Scientist: The target is a metallopeptidase from Thermoprotei, possibly just one domain of it. Its sequence is: MKKLARCDINDILEEIKGIPELSYLDKERISFIVSRGSMSNAYAKIYGLHREIQVGFGIPPIYVIEFLCEKVSSLNMDEAFIILIHELLHIPPKFSGGLRPHGKHVNNFIARKLSMKIAHEVKAKFYERVSFCCDEKNPNFRRISSKIHSGKKSRL

The starting binder, a 63-residue miniprotein, is: MRRYVYIYDTEGNLMRVRLTRRRTPDGLDFSFVYEGDDEDEEALADAIMEAMIEMIRRYLRRR

Predicted structure:
Amino acid sequence: MKKLARCDINDILEEIKGIPELSYLDKERISFIVSRGSMSNAYAKIYGLHREIQVGFGIPPIYVIEFLCEKVSSLNMDEAFIILIHELLHIPPKFSGGLRPHGKHVNNFIARKLSMKIAHEVKAKFYERVSFCCDEKNPNFRRISSKIHSGKKSRL
Amino acid sequence: MRRYVYIYDTEGNLMRVRLTRRRTPDGLDFSFVYEGDDEDEEALADAIMEAMIEMIRRYLRRR
Repeated sequence: MKKLARCDINDILEEIKGIPELSYLDKERISFIVSRGSMSNAYAKIYGLHREIQVGFGIPPIYVIEFLCEKVSSLNMDEAFIILIHELLHIPPKFSGGLRPHGKHVNNFIARKLSMKIAHEVKAKFYERVSFCCDEKNPNFRRISSKIHSGKKSRL
Repeated sequence: MRRYVYIYDTEGNLMRVRLTRRRTPDGLDFSFVYEGDDEDEEALADAIMEAMIEMIRRYLRRR
């Protein structure tokens, strides 16, 4: 059964914005979560909303990044950070909306190259943070879905 | 009136949620319902929508 928890990496995102190629990132429009019990083979995923809802509510593009704890636990510090950069690259420059596909602008070669521009201490901080959030005893892991599945609305 | 929104990833996978809005003393409030029967997809949709709605609320309060 899948469990998810919020994981605050805003301080790490601020350090990443120090790279010119990623200075467009806005931490107020990116949220980070971790998951356990996923059946996916991916290490991480990034999600966006369909543009129609963003326009309809008059809101800017926003994104959620998910790290899959079981898959990430097999990564070292440098690899985990490269995965984070890779997911961030899917966010188009100028935050214009949508998700950039894999290809010329989004790939592991670019992610690794950009990751090399970040201090070791930042990568260590990220790795520690994800490891803390992914702890099996993290009290923030919870299942809410039974109320939503029954048609009851969640409070916002 | 029902309004469906889609969450999607870089591979084109979609999760559909029903989203409603209502006015409260604190401004706009949003609720969502995942209507599929997959428990794992429901948990993911809930977590994503909670995170996204928090960002939306913060943005709207600053305007």

Where does it sit?

Colleague: Its first strand pairs with the target strand around Gly48, while its helix lies across the target's sheet. All structures and outcomes here are computational predictions, not assay results.

Scientist: Take the binder substitutions Asp37→Ser + Ala51→Gln + Tyr59→Glu. Asp37 has no steady contact, Ala51 meets target Arg6, and Tyr59 rests on target Ile59 and Pro60. Is the predicted binding stronger or weaker?

Colleague: Far weaker, with no reliable pose. Glutamine may crowd the sheet, or glutamate may suit the nonpolar patch poorly, but the effects can't be separated. The start remains the working design.

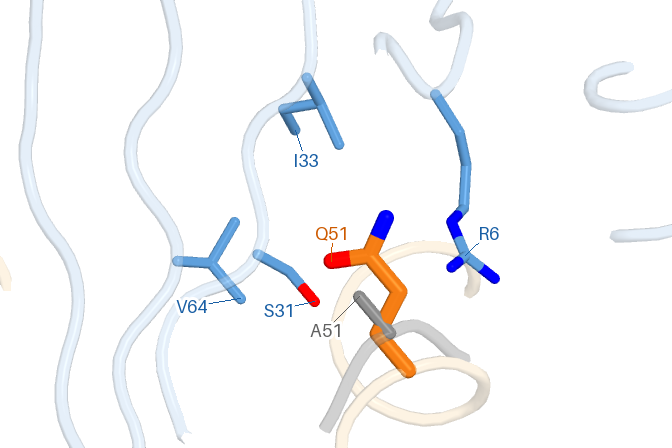
Ala51→Gln near target Arg6, Ser31, Ile33 and Val64, with the old side chain gray, the new one orange and target residues blue. These views use one predicted model apiece and draw its polar contacts as dashes; some don't hold up in repeat predictions, and the text doesn't count them.

Scientist: Could Thr10→Ala cost some predicted grip? That loop threonine touches target His90 and Leu99.

Colleague: No, the predicted grip tightens, and this becomes the working design. Ala10 keeps only His90, while binder Glu39 gains contact with target Met1. Threonine's hydroxyl seems unnecessary, though the contacts don't really explain the improvement.

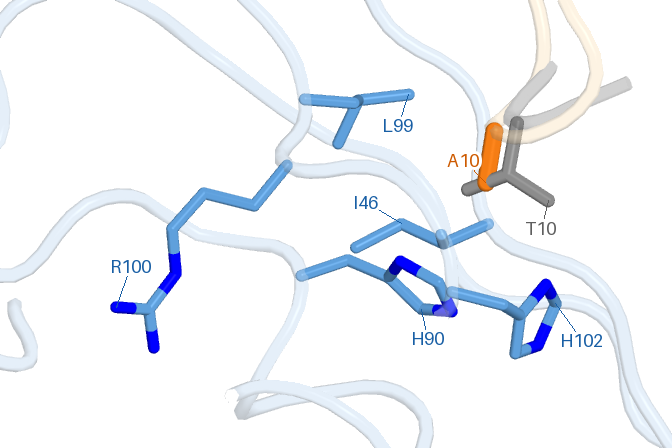
Thr10→Ala near target Ile46, His90 and Leu99.

Scientist: Consider Tyr8→Phe + Asp46→Asn + Glu50→Ser. Tyr8 pairs with the backbone of target Gly48, lies against Leu49, His50, Gly98 and Leu99, and hydrogen-bonds to Gly98's backbone. On the helix, Asp46 touches target Ile144, and Glu50 grazes it and Arg6. Is this design expected to bind less well?

Colleague: No, it's predicted to bind better, and all three carry forward. Phe8 keeps the pairing and packing without the Gly98 hydrogen bond. Asn46 adds a hydrogen bond to Ile144's backbone, Ser50 just brushes Arg6, and binder Asp40 gains a salt bridge to target Arg143. The new polar contacts may help, but no single substitution can take the credit.

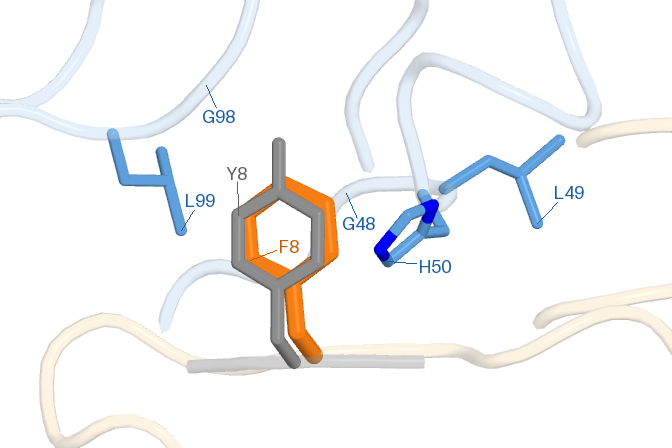
Tyr8→Phe among target Gly48, Leu49, His50, Gly98 and Leu99.

Scientist: Does Phe8→Tyr + Glu39→Asn lose computed affinity? Phe8 occupies that same patch, and Glu39 now holds target Arg143 through a salt bridge and a backbone hydrogen bond.

Colleague: Yes, predicted affinity falls sharply, and no dependable pose emerges. Earlier designs accommodate Tyr8, so suspicion falls on losing Glu39's charge, though that isn't tested alone.

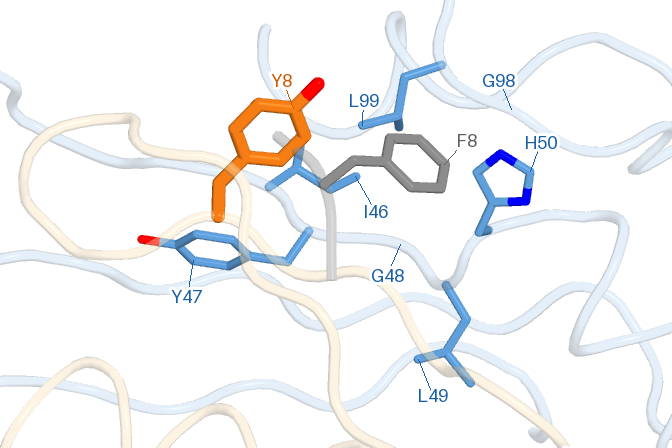
Phe8→Tyr laid onto the earlier design's pose, near target Gly48, His50, Gly98 and Leu99.

Scientist: Better, worse or a tie for Phe8→Asn + Leu44→Val + Ile48→Met? Besides the Phe8 ring, this changes helix residues Leu44, against target Lys2 and Tyr47, and Ile48, against Tyr47 and Val64.

Colleague: Far worse in the prediction, with no convincing placement. Reshaping three hydrophobic contacts at once, and making one polar, probably disturbs too much packing.

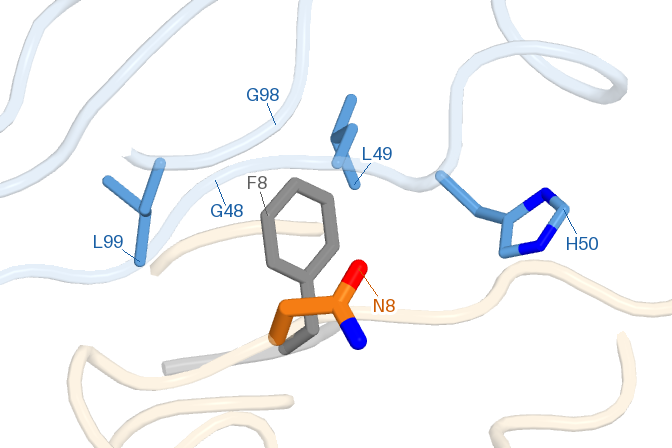
Phe8→Asn near target Gly48, Leu49, His50 and Leu99.

Scientist: In Leu14→Glu + Asp29→Arg + Arg57→Glu, none of the old residues touches the target steadily. Is the modelled binding stronger or weaker?

Colleague: Stronger, by prediction, making this the working design. Glu14, on the second strand, hydrogen-bonds to target His50, while Arg29 and Glu57 make no steady contact. Elsewhere, binder Asp9 gains a salt bridge to target Lys45, Ser50 a hydrogen bond to target Arg6, and Leu60 contact with target Ile59. The benefit may be partly indirect.

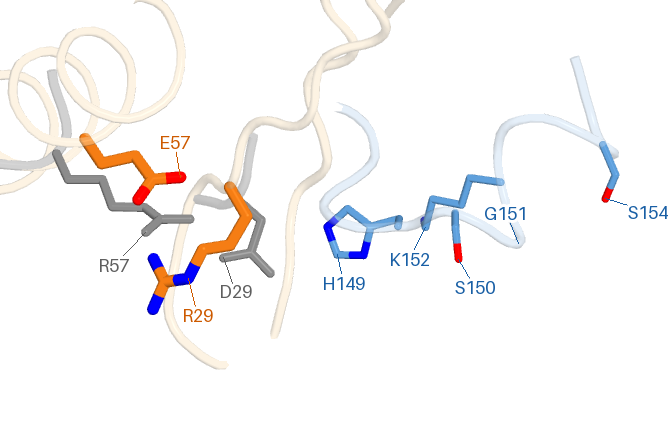
Asp29→Arg and Arg57→Glu near target His149, Ser150, Gly151, Lys152 and Ser154.

Scientist: Could Ala10→Val + Glu42→Leu + Ser50→Asp loosen the predicted grip? Ala10 touches target His90, Glu42 skims target Ser146, and Ser50 hydrogen-bonds to target Arg6.

Colleague: No, the modelled grip stays about the same, so the working design stands. Val10 still meets His90, Leu42 brushes target Ser154, and Asp50 keeps only the backbone hydrogen bond to Arg6. Binder Asp9's salt bridge disappears too, suggesting some slack in these polar contacts.

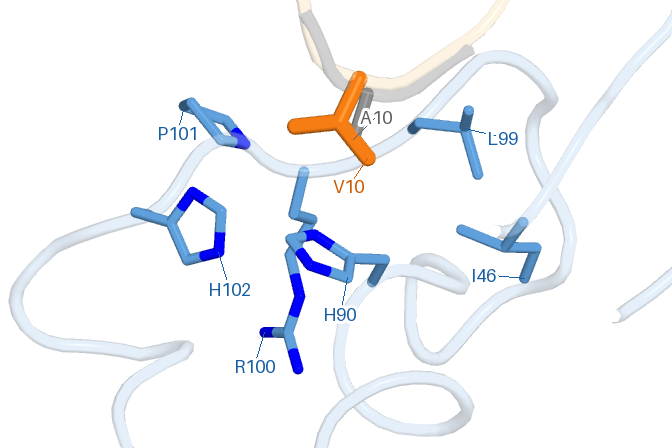
Ala10→Val near target Ile46, His90 and Leu99.

Scientist: Tyr59→Ala removes the ring lying on target Ile59 and Pro60. Is it predicted to bind less well?

Colleague: No, it's expected to bind about as well, and isn't adopted. Ala59 only grazes target Arg29 and Ile59, so the ring apparently contributes little. Its loss alone is therefore unlikely to explain the earlier collapse involving Glu59.

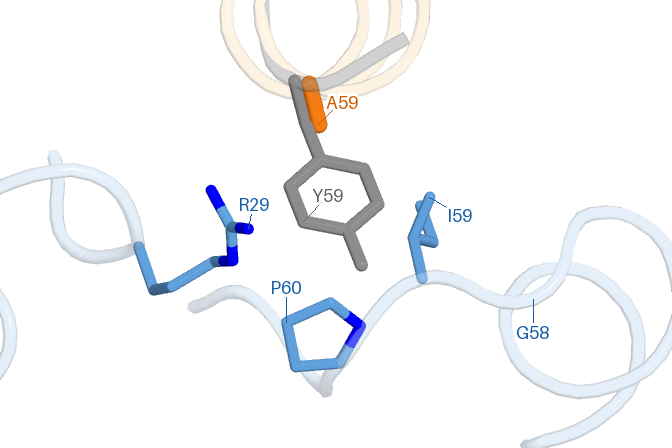
Tyr59→Ala near target Arg29, Ile59 and Pro60.

Scientist: Is Asp9→Ile + Ala47→Trp + Met55→Arg expected to lose affinity? Asp9 bridges to target Lys45 and touches Tyr47. Ala47 meets target Leu4, and Met55 lies across target Arg29, Ile30, Ser31 and Ile62.

Colleague: Yes, much of the predicted affinity goes, along with any trustworthy pose. Tryptophan may not fit where alanine sits, and arginine would bring positive charge beside target Arg29. Removing the salt bridge could add to the damage.

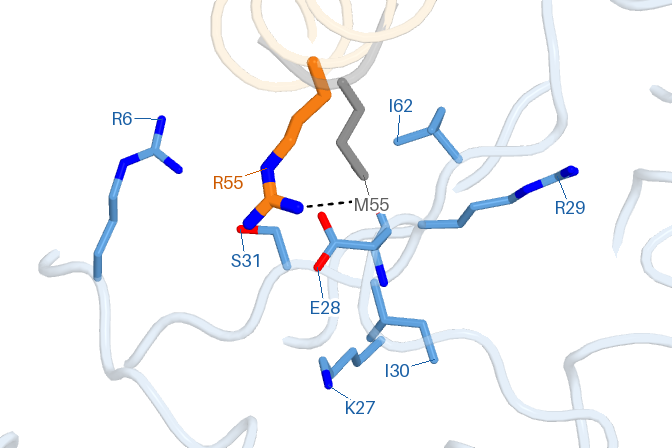
Met55→Arg near target Arg29, Ile30, Ser31 and Ile62.

Scientist: How would you rate Ala10→Gln + Phe32→Tyr + Ala43→Glu? Ala10 touches target His90, Phe32 grazes target Ile148, and Ala43 rests against target Arg143.

Colleague: A predicted tie, so nothing carries forward. Gln10 keeps His90 and hydrogen-bonds to target Ile46's backbone, Glu43 bridges to Arg143, and Tyr32 has no steady contact. Binder Leu44 and Tyr59 lose some packing, which may offset the gains. New polar bonds also have to repay the cost of displacing water.

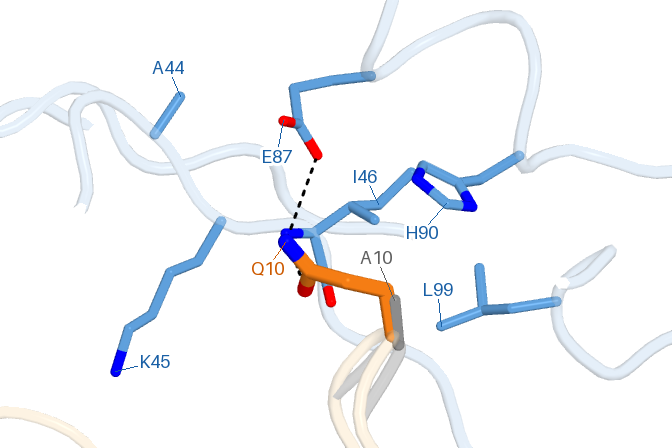
Ala10→Gln near target Ile46, Glu87 and His90.

Scientist: Take Phe32→Leu + Met52→Ile + Glu54→Arg. Phe32 brushes target Ile148, Met52 nestles among target Gly48, Leu49, Ile62, Tyr63 and Val64, and Glu54 forms a salt bridge with target Arg6. Stronger or weaker in the prediction?

Colleague: Much weaker as computed, without a credible pose. Branched isoleucine may not reach where flexible methionine does, and Arg54 would face a like charge. Either could be responsible, and Leu32 isn't cleared.

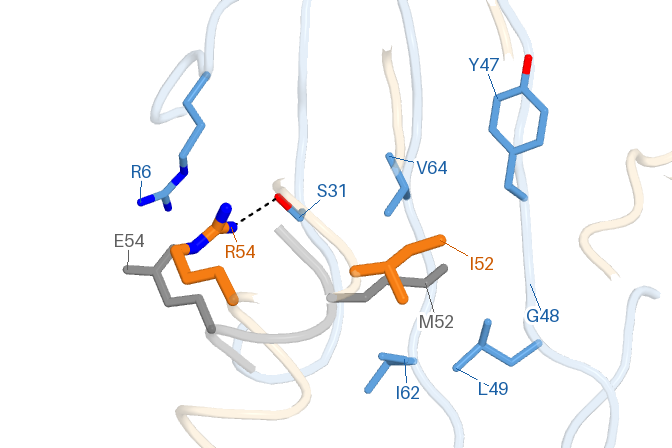
Met52→Ile and Glu54→Arg near target Arg6, Gly48, Leu49, Ile62 and Val64.

Scientist: Could Ile48→Glu alone cost some modelled grip? The isoleucine sits against target Tyr47 and Val64.

Colleague: Yes, the predicted grip loosens drastically, leaving no reliable pose. This time one substitution is accountable. It probably buries a charge against a hydrophobic surface, with target Glu66 nearby.

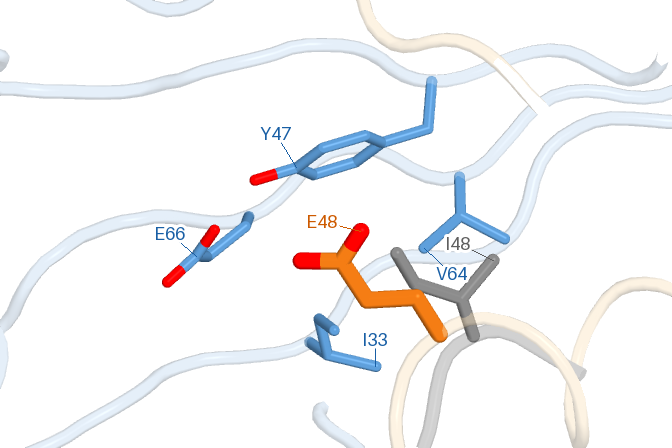
Ile48→Glu laid onto the earlier design's pose, near target Ile33, Tyr47, Val64 and Glu66.

Scientist: Is Tyr4→Glu + Phe8→Pro + Ile48→Val expected to bind less well? Tyr4 has no steady contact, Phe8 pairs with target Gly48 and packs around it, and Ile48 covers target Tyr47 and Val64.

Colleague: No, about as well in the prediction, and the working design stays. Val48 keeps both partners, consistent with a need for nonpolar character. Pro8 packs less widely but retains the Gly48 backbone bond, presumably through its carbonyl, and Glu4 stays clear. Binder Tyr6 loses its pairing with target His50, while Ala10 gains one with target Ile46, perhaps compensating.

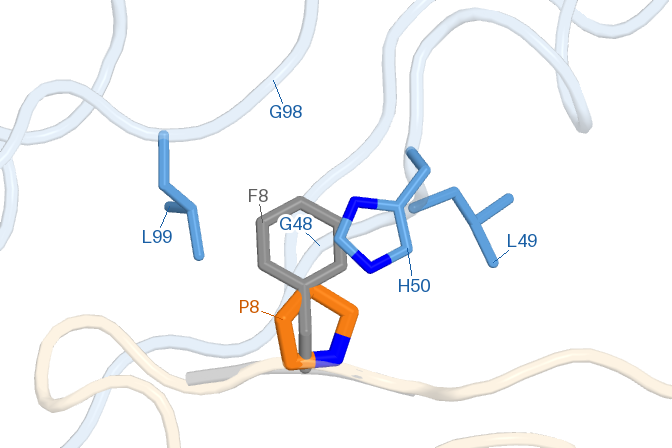
Phe8→Pro near target Gly48, Leu49, His50 and Leu99.

Scientist: Does Arg3→Pro + Met15→Gln lose predicted affinity? Arg3, on the first strand, skims target Glu52, Gly56 and Phe57. Met15, on the second, lies on target Tyr47.

Colleague: Yes, the computed loss is large. The binder shifts, neither new residue makes steady contact, and binder Asp9 loses its salt bridge. Proline may distort the strand, or polar glutamine may be a poor cover for Tyr47's ring.

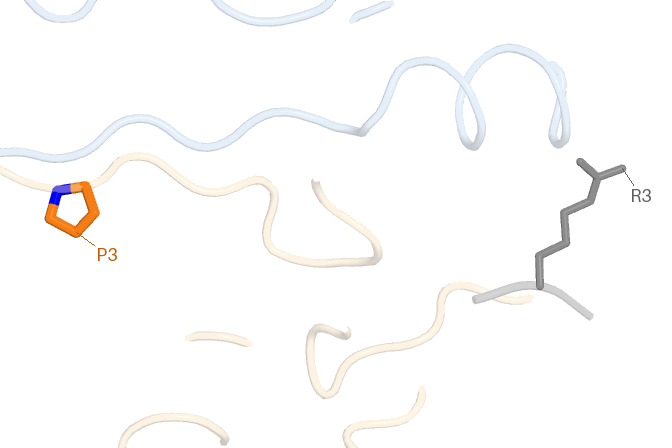
Arg3→Pro with the old binder laid onto the new pose, and no target residue close enough to draw.

Scientist: Better, worse or a tie for Arg2→Ala + Phe30→Val + Met55→Tyr? Arg2 grazes target Leu156, Phe30 meets target Phe57, and Met55 spans target Arg29, Ile30, Ser31 and Ile62.

Colleague: Predicted to be far worse, with no dependable placement. Valine gives up an aromatic contact, and rigid tyrosine may fit Met55's site badly. Both designs replacing that methionine fare poorly, though each has other changes.

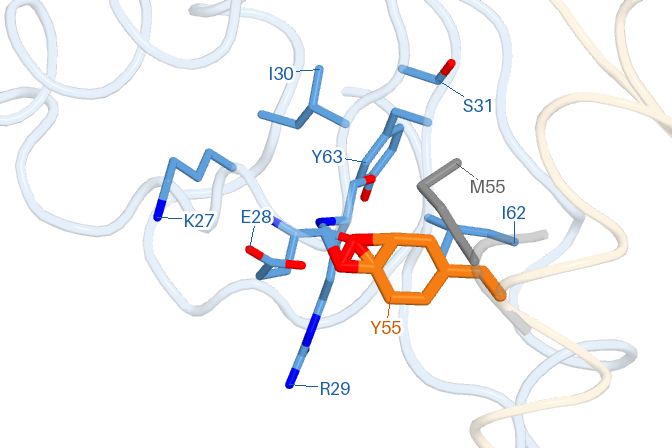
Met55→Tyr near target Arg29, Ile30, Ser31 and Ile62.

Scientist: Consider Asp9→Gln + Phe30→Val + Ser31→Tyr. Asp9 holds target Lys45 and Tyr47, Phe30 touches target Phe57, and Ser31 has no steady partner. Is the computed binding stronger or weaker?

Colleague: Far weaker, the prediction says. Gln9 keeps Tyr47 but loses the salt bridge. Val30 leaves Phe57 for target Leu156 and a backbone bond with Ser150, and Tyr31 meets target His149. Since another design ties without that bridge, the missing Phe30 ring is a likelier suspect, though unproven.

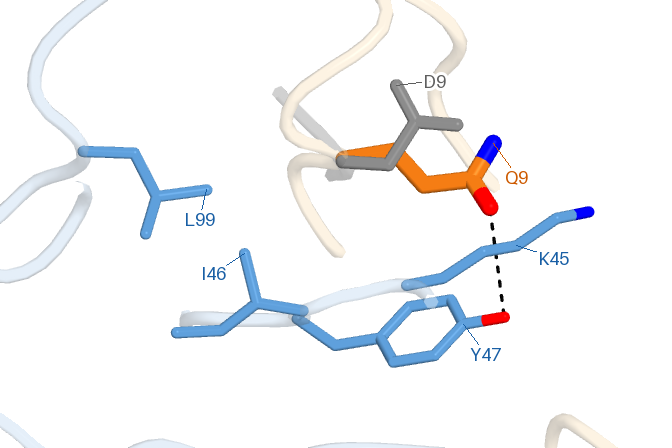
Asp9→Gln near target Lys45, Ile46 and Tyr47.

Scientist: Could Ala10→Glu + Ala51→Leu + Glu54→Pro cost some predicted grip? Ala10 touches target His90, while Ala51 packs against target Arg6 and Glu54 bridges to it.

Colleague: Yes, the modelled grip loosens greatly and the binder shifts. Glu10 hydrogen-bonds to target Ile46's backbone but approaches negatively charged Glu87. Leu51 reaches target Ile33, Val64 and Leu156, Pro54 loses the salt bridge, and binder Phe30 leaves target Phe57. Repulsion, extra bulk and a helix disrupted by proline could all contribute.

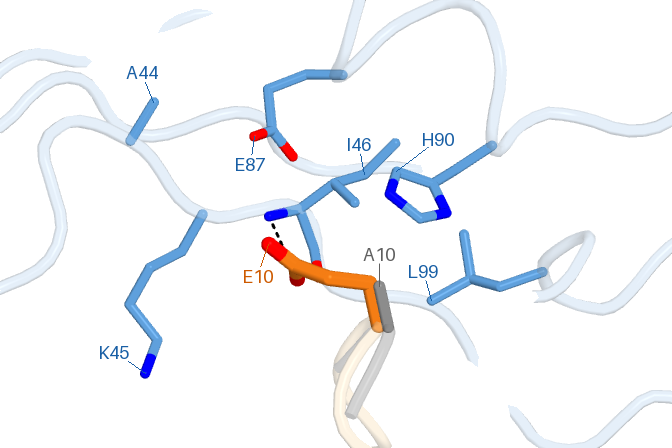
Ala10→Glu near target Ile46, Glu87 and His90.

Scientist: Is Arg2→Asn + Val5→Gly expected to bind less well? On the first strand, Arg2 brushes target Leu156 and Val5 rests on target Ile53.

Colleague: No, it's predicted to bind better and becomes the working design. Asn2 has no steady contact, Gly5 only grazes Ile53, and binder Asp40 lets go of target Lys2. These contacts don't explain the gain, particularly as glycine usually destabilizes strands.

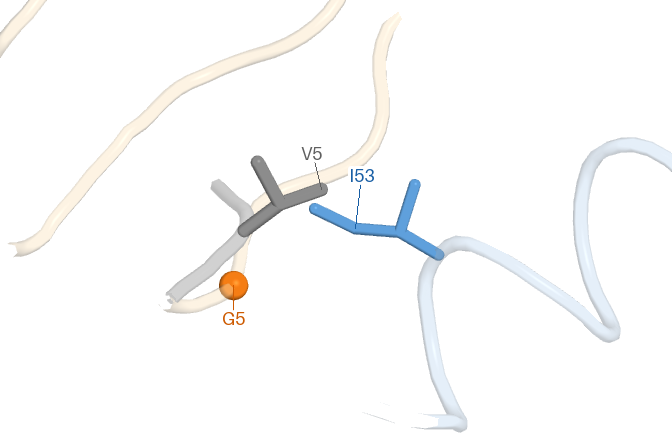
Val5→Gly beside target Ile53.

Scientist: Does Glu54→Asp lose computed affinity? It shortens the side chain that forms a salt bridge with target Arg6.

Colleague: No, predicted affinity is roughly preserved, and Glu54 stays. Aspartate still makes the bridge, suggesting that either length of acid can reach Arg6.

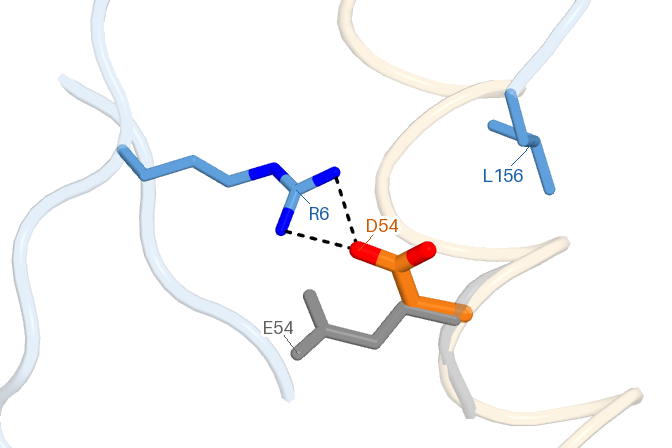
Glu54→Asp near target Arg6 and Leu156.

Scientist: Which design comes out best overall?

Colleague: The one carrying Arg2→Asn + Val5→Gly + Tyr8→Phe + Thr10→Ala + Leu14→Glu + Asp29→Arg + Asp46→Asn + Glu50→Ser + Arg57→Glu. It's predicted to bind far better than the start, with a confidently modelled interface. Its sequence is: MNRYGYIFDAEGNEMRVRLTRRRTPDGLRFSFVYEGDDEDEEALANAIMSAMIEMIERYLRRR

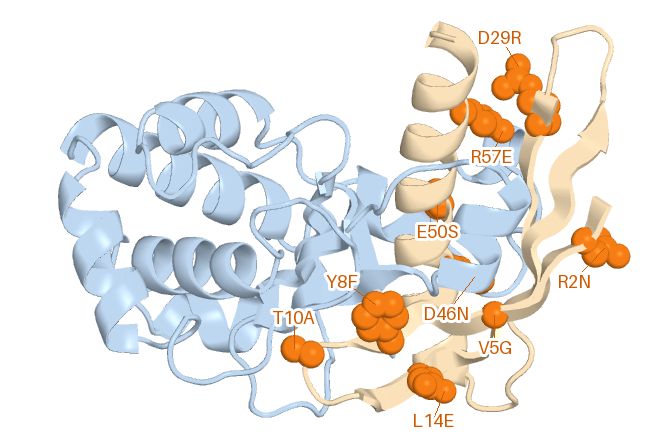
The whole final complex, with the target pale blue, the binder pale orange and side chains that differ from the start as orange spheres.

Scientist: So what does this target want from a binder?

Colleague: The predictions favor a strand paired with the backbone of target Gly48 and His50, plus a hydrophobic helix face. The clearest requirement is a nonpolar residue, isoleucine or valine, at binder position 48, against target Tyr47 and Val64. With less direct evidence, they favor keeping binder Met52 and Met55 near target Ile62, small alanines at 47 and 51, Met15 on target Tyr47, and Phe30 on target Phe57. Phenylalanine suits binder position 8 and alanine suits 10, though both tolerate alternatives, and the binder's Tyr59 ring is dispensable.

Around that core, they favor complementary charges: an acid at binder position 54 for target Arg6, and Asp9 for target Lys45. In the final model, binder Glu57 also bridges to target Arg155, and binder Arg58 and Arg62 to target Glu28, though these aren't tested individually.

Above all, the predictions argue against a charge at binder position 48. More tentatively, they disfavor bulk at 47 and 51, proline at 3 or 54, and like charges facing target Arg6 or Glu87.